# Mutating a minibinder against a C_GCAxxG_C_C family protein

The target was a C_GCAxxG_C_C family protein from Thermodesulfobacteriota.

Target sequence: MPVRSAVHSYTNERLNCAQSILKAFKERNDISSDEISAARKLGGGKADNGTCGALHSALRLLDDPEKKESVRKSFVEVAGSEQCREIRAQNLISCLQCVEVAARFLDKTDR

Starting minibinder: MSEEEEIELIKEQILIILREFDPGQADDLEHLFRNGLEPTLEEVKEMKREYEEMAKEEEEEEQ

Co-folded model of the target and the binder:
Amino acid sequence: MPVRSAVHSYTNERLNCAQSILKAFKERNDISSDEISAARKLGGGKADNGTCGALHSALRLLDDPEKKESVRKSFVEVAGSEQCREIRAQNLISCLQCVEVAARFLDKTDR
Amino acid sequence: MSEEEEIELIKEQILIILREFDPGQADDLEHLFRNGLEPTLEEVKEMKREYEEMAKEEEEEEQ
């Protein structure tokens, strides 16, 4: 259950939002432990263009541009933005909720 | 200082550390501490050690 696994890693395993998504899909997407460790640098809004780390990781795990766009659009509808700074400023959902939402949309799309 | 007081002090130290490099996660952790996340003294000391190590690595990698 990748959604619950992502939330668990974020709340209990000291992983940031980007790492938590990668960890939850590690076996499904054949992600190495080294890739998860490297994703620490993507948290706190440090991904490209200030993108939310959870969204960044979710998009990275999709190959199909149409699936990427679907996940991006669904995420923005709920979170209010792709950018971590704007998500936090609008305060529509928390970073924990961003992890949950990104994992949910990725799981639904990558079926 | 009581064990309970020491736990609360260390929780605050953790939040100060984490807020420096991931303020969103710090806010989430603070909410969890208020709403039922009750680490033991040993657990909160280990958490602090891990966050200190992460913060040190983040500073080194920025240069």
């Amino acid at each position: 259950m990748p959604v619950r696994s992502a939330v668990h890693s974020y709340t209990n395993e000291r992983l940031n939002c980007a790492q938590s998504i990668l960890k939850a899909f590690k076996e499904r997407n054949d992600i190495s432990s080294d890739e998860i460790s490297a994703a620490r640098k993507l948290g706190g809004g440090k991904a490209d263009n200030g993108t939310c780390g959870a969204l960044h990781s979710a998009l990275r795990l999709l190959d199909d541009p149409e699936k990427k766009e679907s996940v991006r659009k669904s995420f923005v509808e709920v979170a209010g933005s792709e950018q971590c700074r704007e998500i936090r400023a609008q305060n529509l959902i928390s970073c924990l909720q961003c992890v949950e939402v990104a994992a949910r949309f990725l799981d639904k799309t990558d079926r | 200082m009581s064990e309970e007081e020491e736990i609360e002090l260390i929780k605050e130290q953790i939040l100060i550390i984490l807020r420096e490099f991931d303020p969103g996660q710090a806010d989430d952790l603070e909410h969890l501490f208020r709403n039922g996340l009750e680490p033991t003294l040993e657990e909160v000391k280990e958490m602090k050690r891990e966050y200190e190590e992460m913060a040190k690595e983040e500073e080194e990698e920025e240069q």

All structures, and all judgments of whether a mutation helped binding, were computed rather than measured.

1. Glutamate in place of the binder's Gly24, with glutamine in place of Glu62, was predicted to be strongly deleterious. No reliable bound arrangement emerged. Gly24 had lain close to the target's Tyr10, Arg88 and Cys95, perhaps leaving little room for a side chain, while Glu62 had formed a salt bridge with target Lys46. Either mutation could have been responsible.

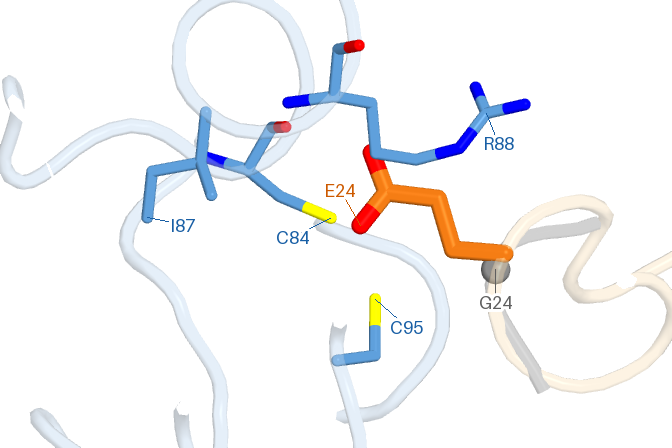
Glutamate in place of Gly24, overlaid on the earlier pose near target Ile87, Arg88 and Cys95, with the old side chain gray, the new one orange and target residues blue. Only one of the repeated predictions is pictured each time, with dashes for its possible hydrogen bonds; the text follows the consensus of the predictions, so the two can differ.

2. Isoleucine in place of Leu9 was predicted to be neutral. Neither of these similar side chains, in the binder's first helix, made lasting contact with the target. The starting design remained the running best.

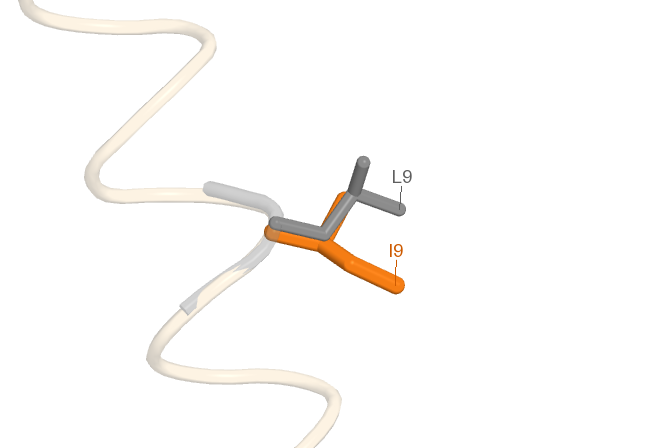
Isoleucine in place of Leu9, with no target residue near enough to draw.

3. With aspartate in place of Glu50 and isoleucine in place of Met54, the variant was expected to be a stronger binder. In the third helix, Asp50 kept the salt bridge to target Arg14. Ile54 gave up methionine's contact with Arg14 but still rested against target Arg40, which the binder's Glu58 now also met. Shorter, less flexible side chains may have been easier to hold in position. Both mutations were carried forward.

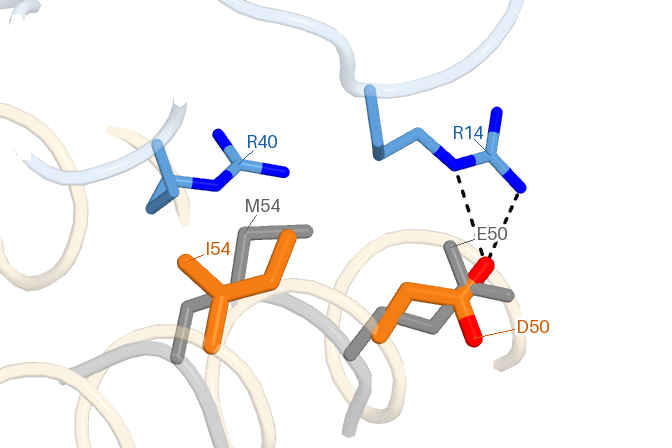
Aspartate in place of Glu50 and isoleucine in place of Met54, with target Arg14 and Arg40.

4. Histidine in place of Pro23, with proline in place of Asp27, was predicted to be deleterious. Both original residues had engaged target Arg88 from the second helix, Pro23 by packing and Asp27 through a salt bridge. His23 only grazed it, and Pro27 made no stable contact and may have strained the helix. The binder's Glu62 also lost its bridge to target Lys46.

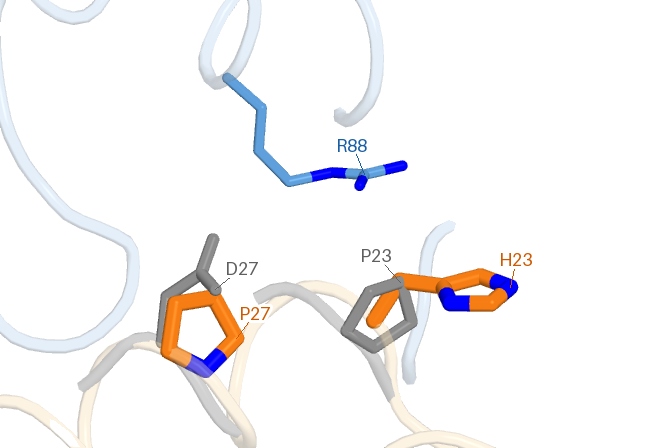
Histidine in place of Pro23 and proline in place of Asp27, with target Arg88.

5. Leucine in place of Gln25 and methionine in place of Asp28 gave what was expected to be a much weaker binder. It could not be placed on the target with confidence. In the second helix, Gln25 had hydrogen-bonded to the backbone of target Tyr10 and Leu15, and Asp28 to Tyr10 and the backbone of Leu96. Hydrophobic side chains presumably could not replace this network.

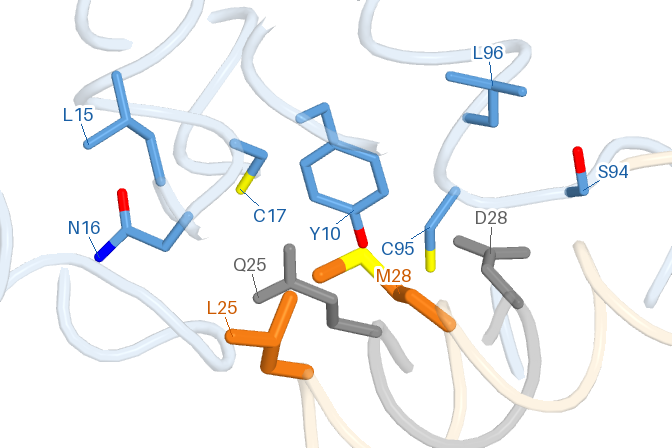
Leucine in place of Gln25 and methionine in place of Asp28, with target Tyr10, Leu15, Cys95 and Leu96.

6. Methionine in place of Leu37 was predicted to be beneficial. Leucine in this binder loop had made no persistent contact, whereas the longer methionine brushed target Thr11 and Asn12. So light a touch did not fully explain the gain, especially as Glu62 lost its bridge to target Lys46. This variant became the running best.

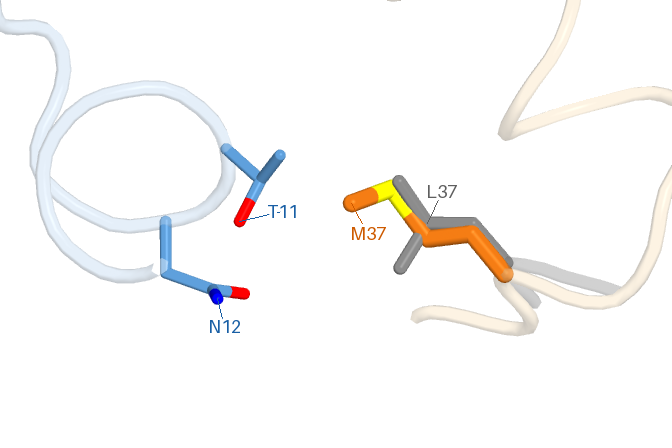
Methionine in place of Leu37, with target Thr11 and Asn12.

7. Valine in place of the binder's Leu15, with alanine in place of Asp28, was predicted to be deleterious. Position 15 stayed clear of the target. Asp28 had fitted against target Tyr10, Cys95 and Leu96, but alanine lacked its hydrogen bonds and scarcely reached Tyr10 and Leu96. That loss was a plausible cause, although valine, which favors helices less than leucine, may have contributed.

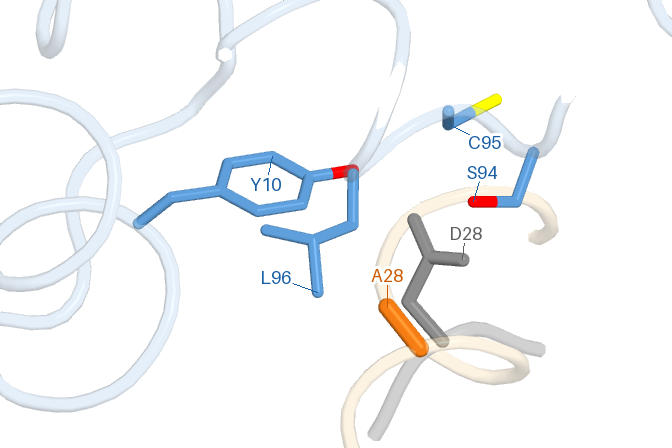
Alanine in place of Asp28, with target Tyr10, Cys95 and Leu96.

8. Alanine in place of Glu52 and leucine in place of Glu58 were together predicted to be beneficial. Position 52 had no regular target partner before or after. Position 58 traded a salt bridge with target Lys46 for packing against Arg40 and Lys41, whose long hydrocarbon stems can support a leucine. That packing, or alanine's preference for helices, may have helped. Both mutations joined the running best.

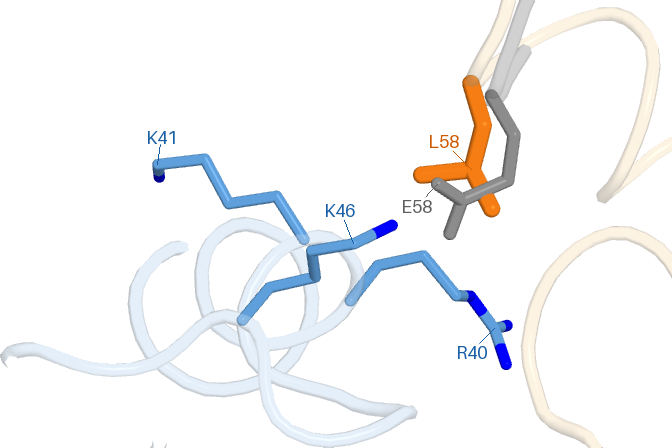
Leucine in place of Glu58, with target Arg40, Lys41 and Lys46.

9. With phenylalanine in place of Gln25, the design was expected to be a weaker binder. The ring still lay against target Tyr10, but the hydrogen bonds to the backbone of Tyr10 and Leu15 were gone, as was the bridge from binder Asp27 to target Arg88. Packing alone apparently could not stand in for the amide.

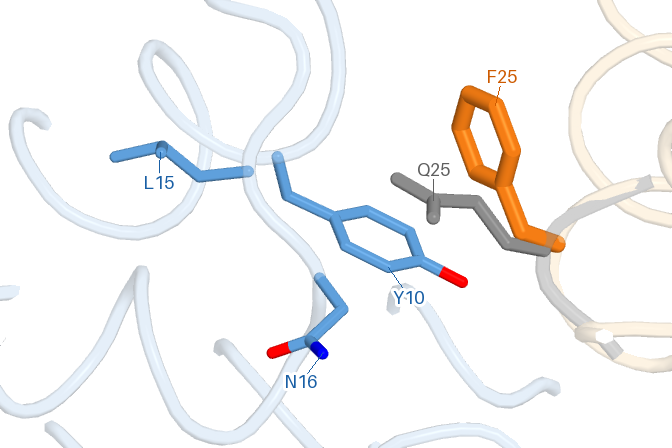
Phenylalanine in place of Gln25, with target Tyr10, Leu15 and Asn16.

10. Valine in place of Glu46 was predicted to be neutral. Both residues only skimmed target Arg14 from the third helix, and the neighboring Met47 lost its packing on that arginine at no evident cost. The mutation was not kept.

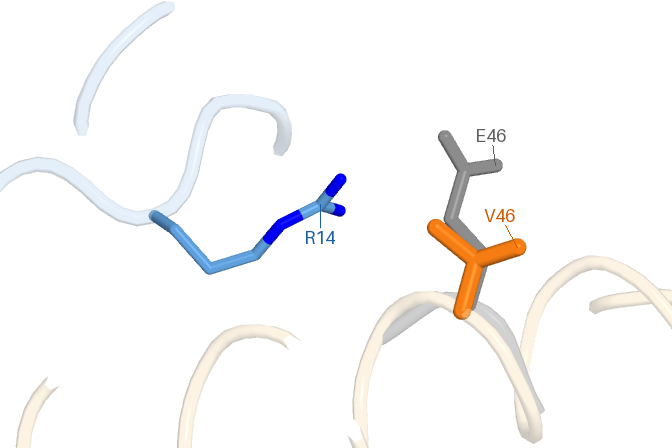
Valine in place of Glu46, with target Arg14.

11. Leucine in place of Glu43 was likewise predicted to be neutral. Either side chain sat at the fringe of target Arg14. The binder's Glu46 gained a salt bridge to that arginine, suggesting that extra charge pairing there added little. The running best was unchanged.

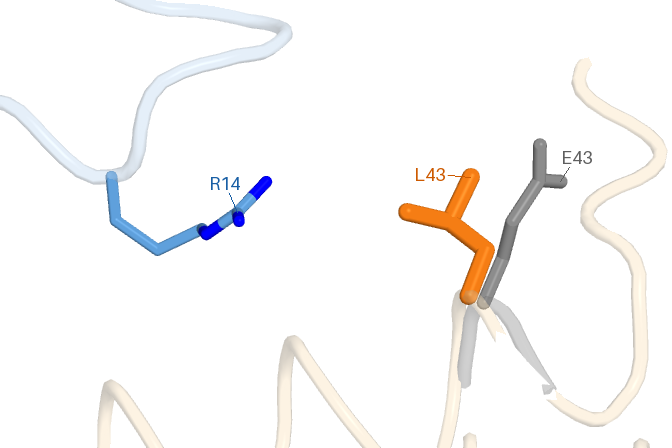
Leucine in place of Glu43, with target Arg14.

12. Tryptophan in place of Gln25, with tyrosine in place of Leu58, was predicted to be strongly deleterious. Trp25 spread across target Tyr10, Arg14, Leu15 and Asn16 and bonded to the Tyr10 backbone, but lost the hydrogen bond to Leu15. Tyr58 bonded to the backbone of target Arg40 and exchanged Lys41 for Lys46 as a packing partner. Binder Asp22 and Glu57 also gained polar contacts. The broader interface did not account for the decline, though the bulky rings may have fitted poorly.

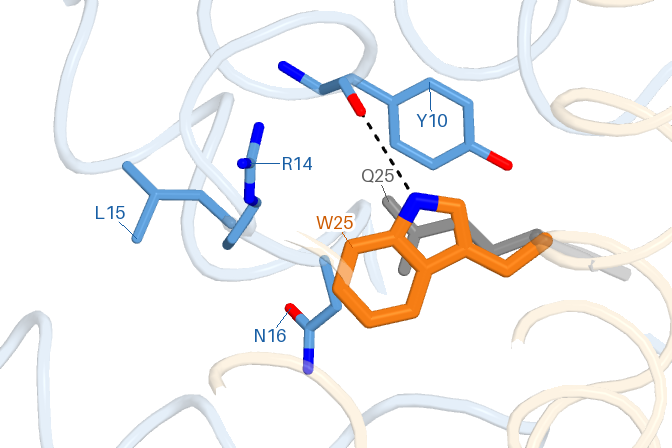
Tryptophan in place of Gln25, with target Tyr10, Arg14, Leu15 and Asn16.

13. Glutamate in place of Asp22 and proline in place of Asp50 yielded what was expected to be a far weaker binder. No dependable complex was modelled. Asp22, in a loop, had nestled against target Gly44, where a longer side chain might not fit. Proline could not form Asp50's salt bridge to target Arg14 and may have disrupted the third helix. The two effects could not be separated.

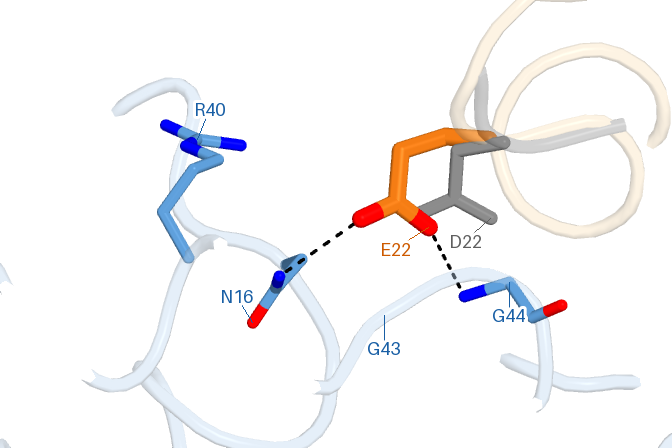
Glutamate in place of Asp22, with target Asn16, Arg40, Gly43 and Gly44.

14. Glutamate in place of Gln25 was predicted to be strongly deleterious. Glu25 contacted target Tyr10 and Asn16 and formed a salt bridge with Arg40, but the backbone hydrogen bonds disappeared and binder Pro23 lost its packing on target Arg88. Glutamate has nearly glutamine's shape yet, when charged, cannot donate a hydrogen bond, so the site probably depended on the amide.

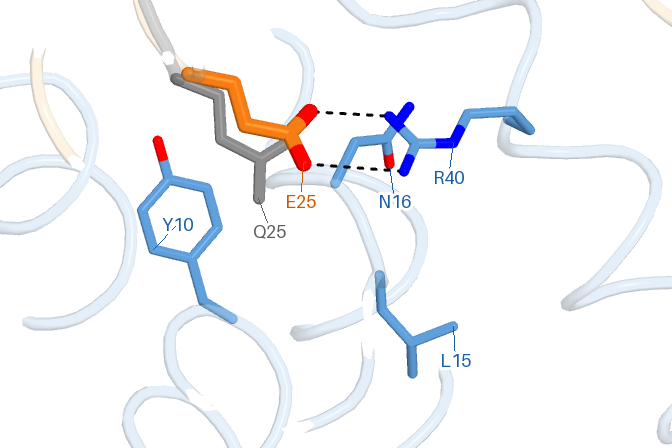
Glutamate in place of Gln25, with target Tyr10, Leu15, Asn16 and Arg40.

15. Methionine in place of Gln25, with glutamate in place of Leu58, was expected to make a much weaker binder. Met25 leaned on target Tyr10 and Asn16 without hydrogen bonding. Glu58 restored the salt bridge to target Lys46 at the expense of packing on Arg40 and Lys41. Both exchanges may have hurt.

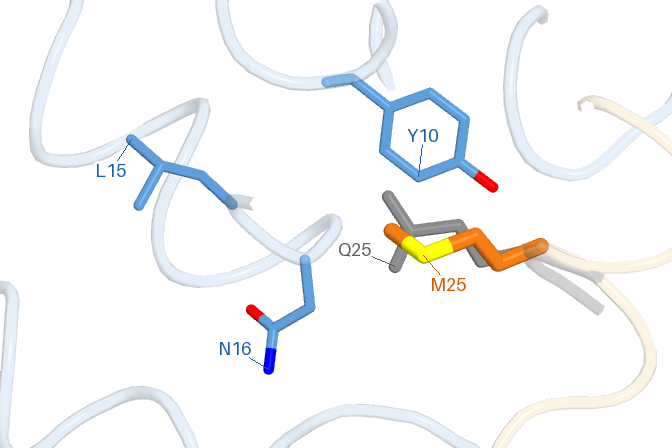
Methionine in place of Gln25, with target Tyr10, Leu15 and Asn16.

16. Valine in place of the binder's Leu15 and methionine in place of Ile54 were predicted to be deleterious as a pair. Position 15 again stayed off the target, and Met54 met target Arg40 as isoleucine had. Elsewhere, Glu46 gained a bridge to target Arg14, while Asp28 lost contact with target Cys95. These small shifts left the cause unclear.

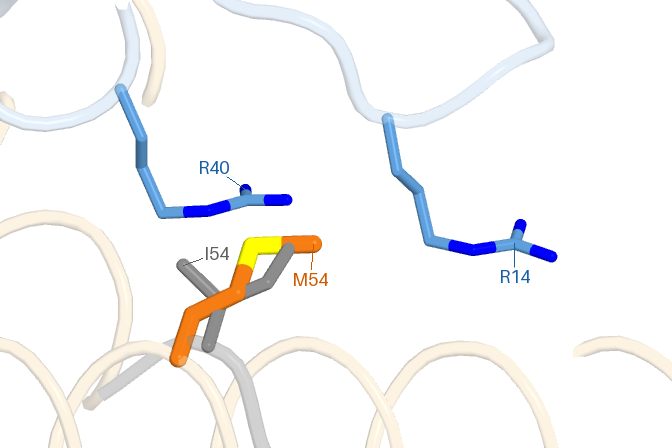
Methionine in place of Ile54, with target Arg14 and Arg40.

17. Phenylalanine in place of Asp28 was predicted to be strongly deleterious. The ring pressed against target Tyr10, Thr11 and Leu96, but aspartate's hydrogen bonds and its contact with Cys95 were lost. Binder Leu32 also came away from Thr11, and an added backbone hydrogen bond between Gln25 and target Tyr10 did not compensate. The site seemed to need a compact hydrogen-bond acceptor.

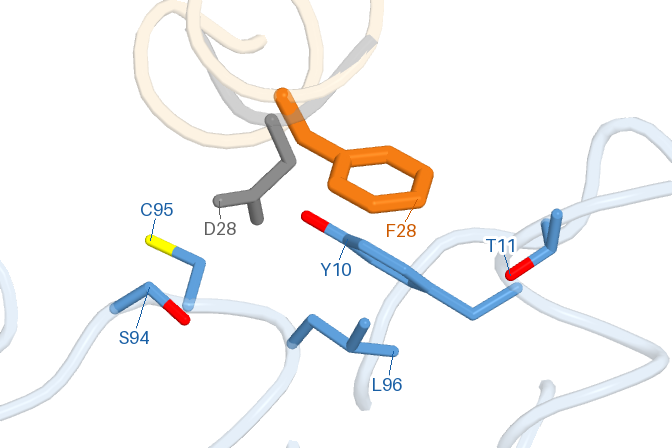
Phenylalanine in place of Asp28, with target Tyr10, Thr11, Cys95 and Leu96.

18. With methionine in place of both Phe21 and Asp28, the variant was expected to be a weaker binder. Position 21 made only glancing contact with target Gly43 and Gly44 either way. Met28 lay against target Tyr10, Thr11 and Leu96 without aspartate's hydrogen bonds, echoing the other replacements there, although a contribution from Met21 could not be excluded.

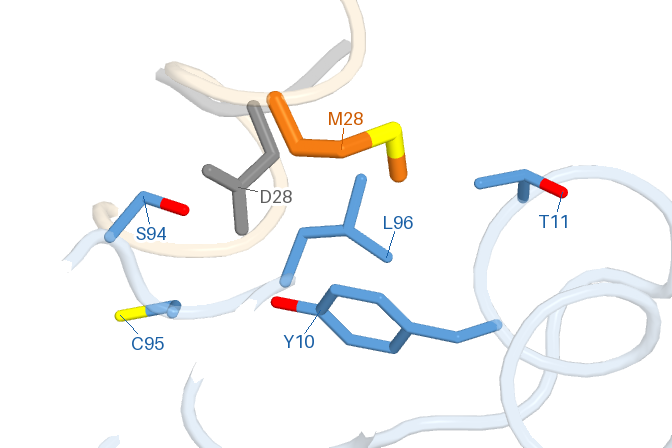
Methionine in place of Asp28, with target Tyr10, Thr11, Cys95 and Leu96.

The best design overall was variant 8, carrying Met37, Asp50, Ala52, Ile54 and Leu58. Its interface was modelled with confidence, and it was expected to be a much stronger binder than the starting design.

Final minibinder: MSEEEEIELIKEQILIILREFDPGQADDLEHLFRNGMEPTLEEVKEMKRDYAEIAKELEEEEQ

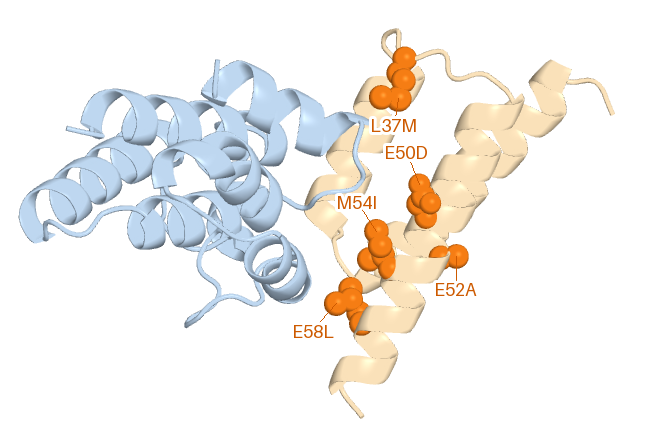
The final complex, with the target pale blue, the binder pale orange and side chains that differ from the start as orange spheres.

Against this target, the predictions favored a polar core on the binder's second helix: Gln25 to bond with the backbone of target Tyr10 and Leu15, and Asp28 to bond with Tyr10 and the Leu96 backbone. Around it, the preferred design kept Pro23 and Asp27 at target Arg88, Asp22 at Gly44, Leu32 at Thr11 and a small Gly24, with methionine favored at position 37. On the third helix, it met target Arg14 with an acidic Asp50 flanked by Met47 and Tyr51, and covered Arg40 and Lys41 with aliphatic side chains at positions 54 and 58.

The predictions argued against hydrophobic or aromatic residues at positions 25 and 28, and against a negative charge at 25, even when these made new contacts. Prolines at 27 and 50 and valine at 15 also looked unfavorable, though each was tested only alongside another mutation.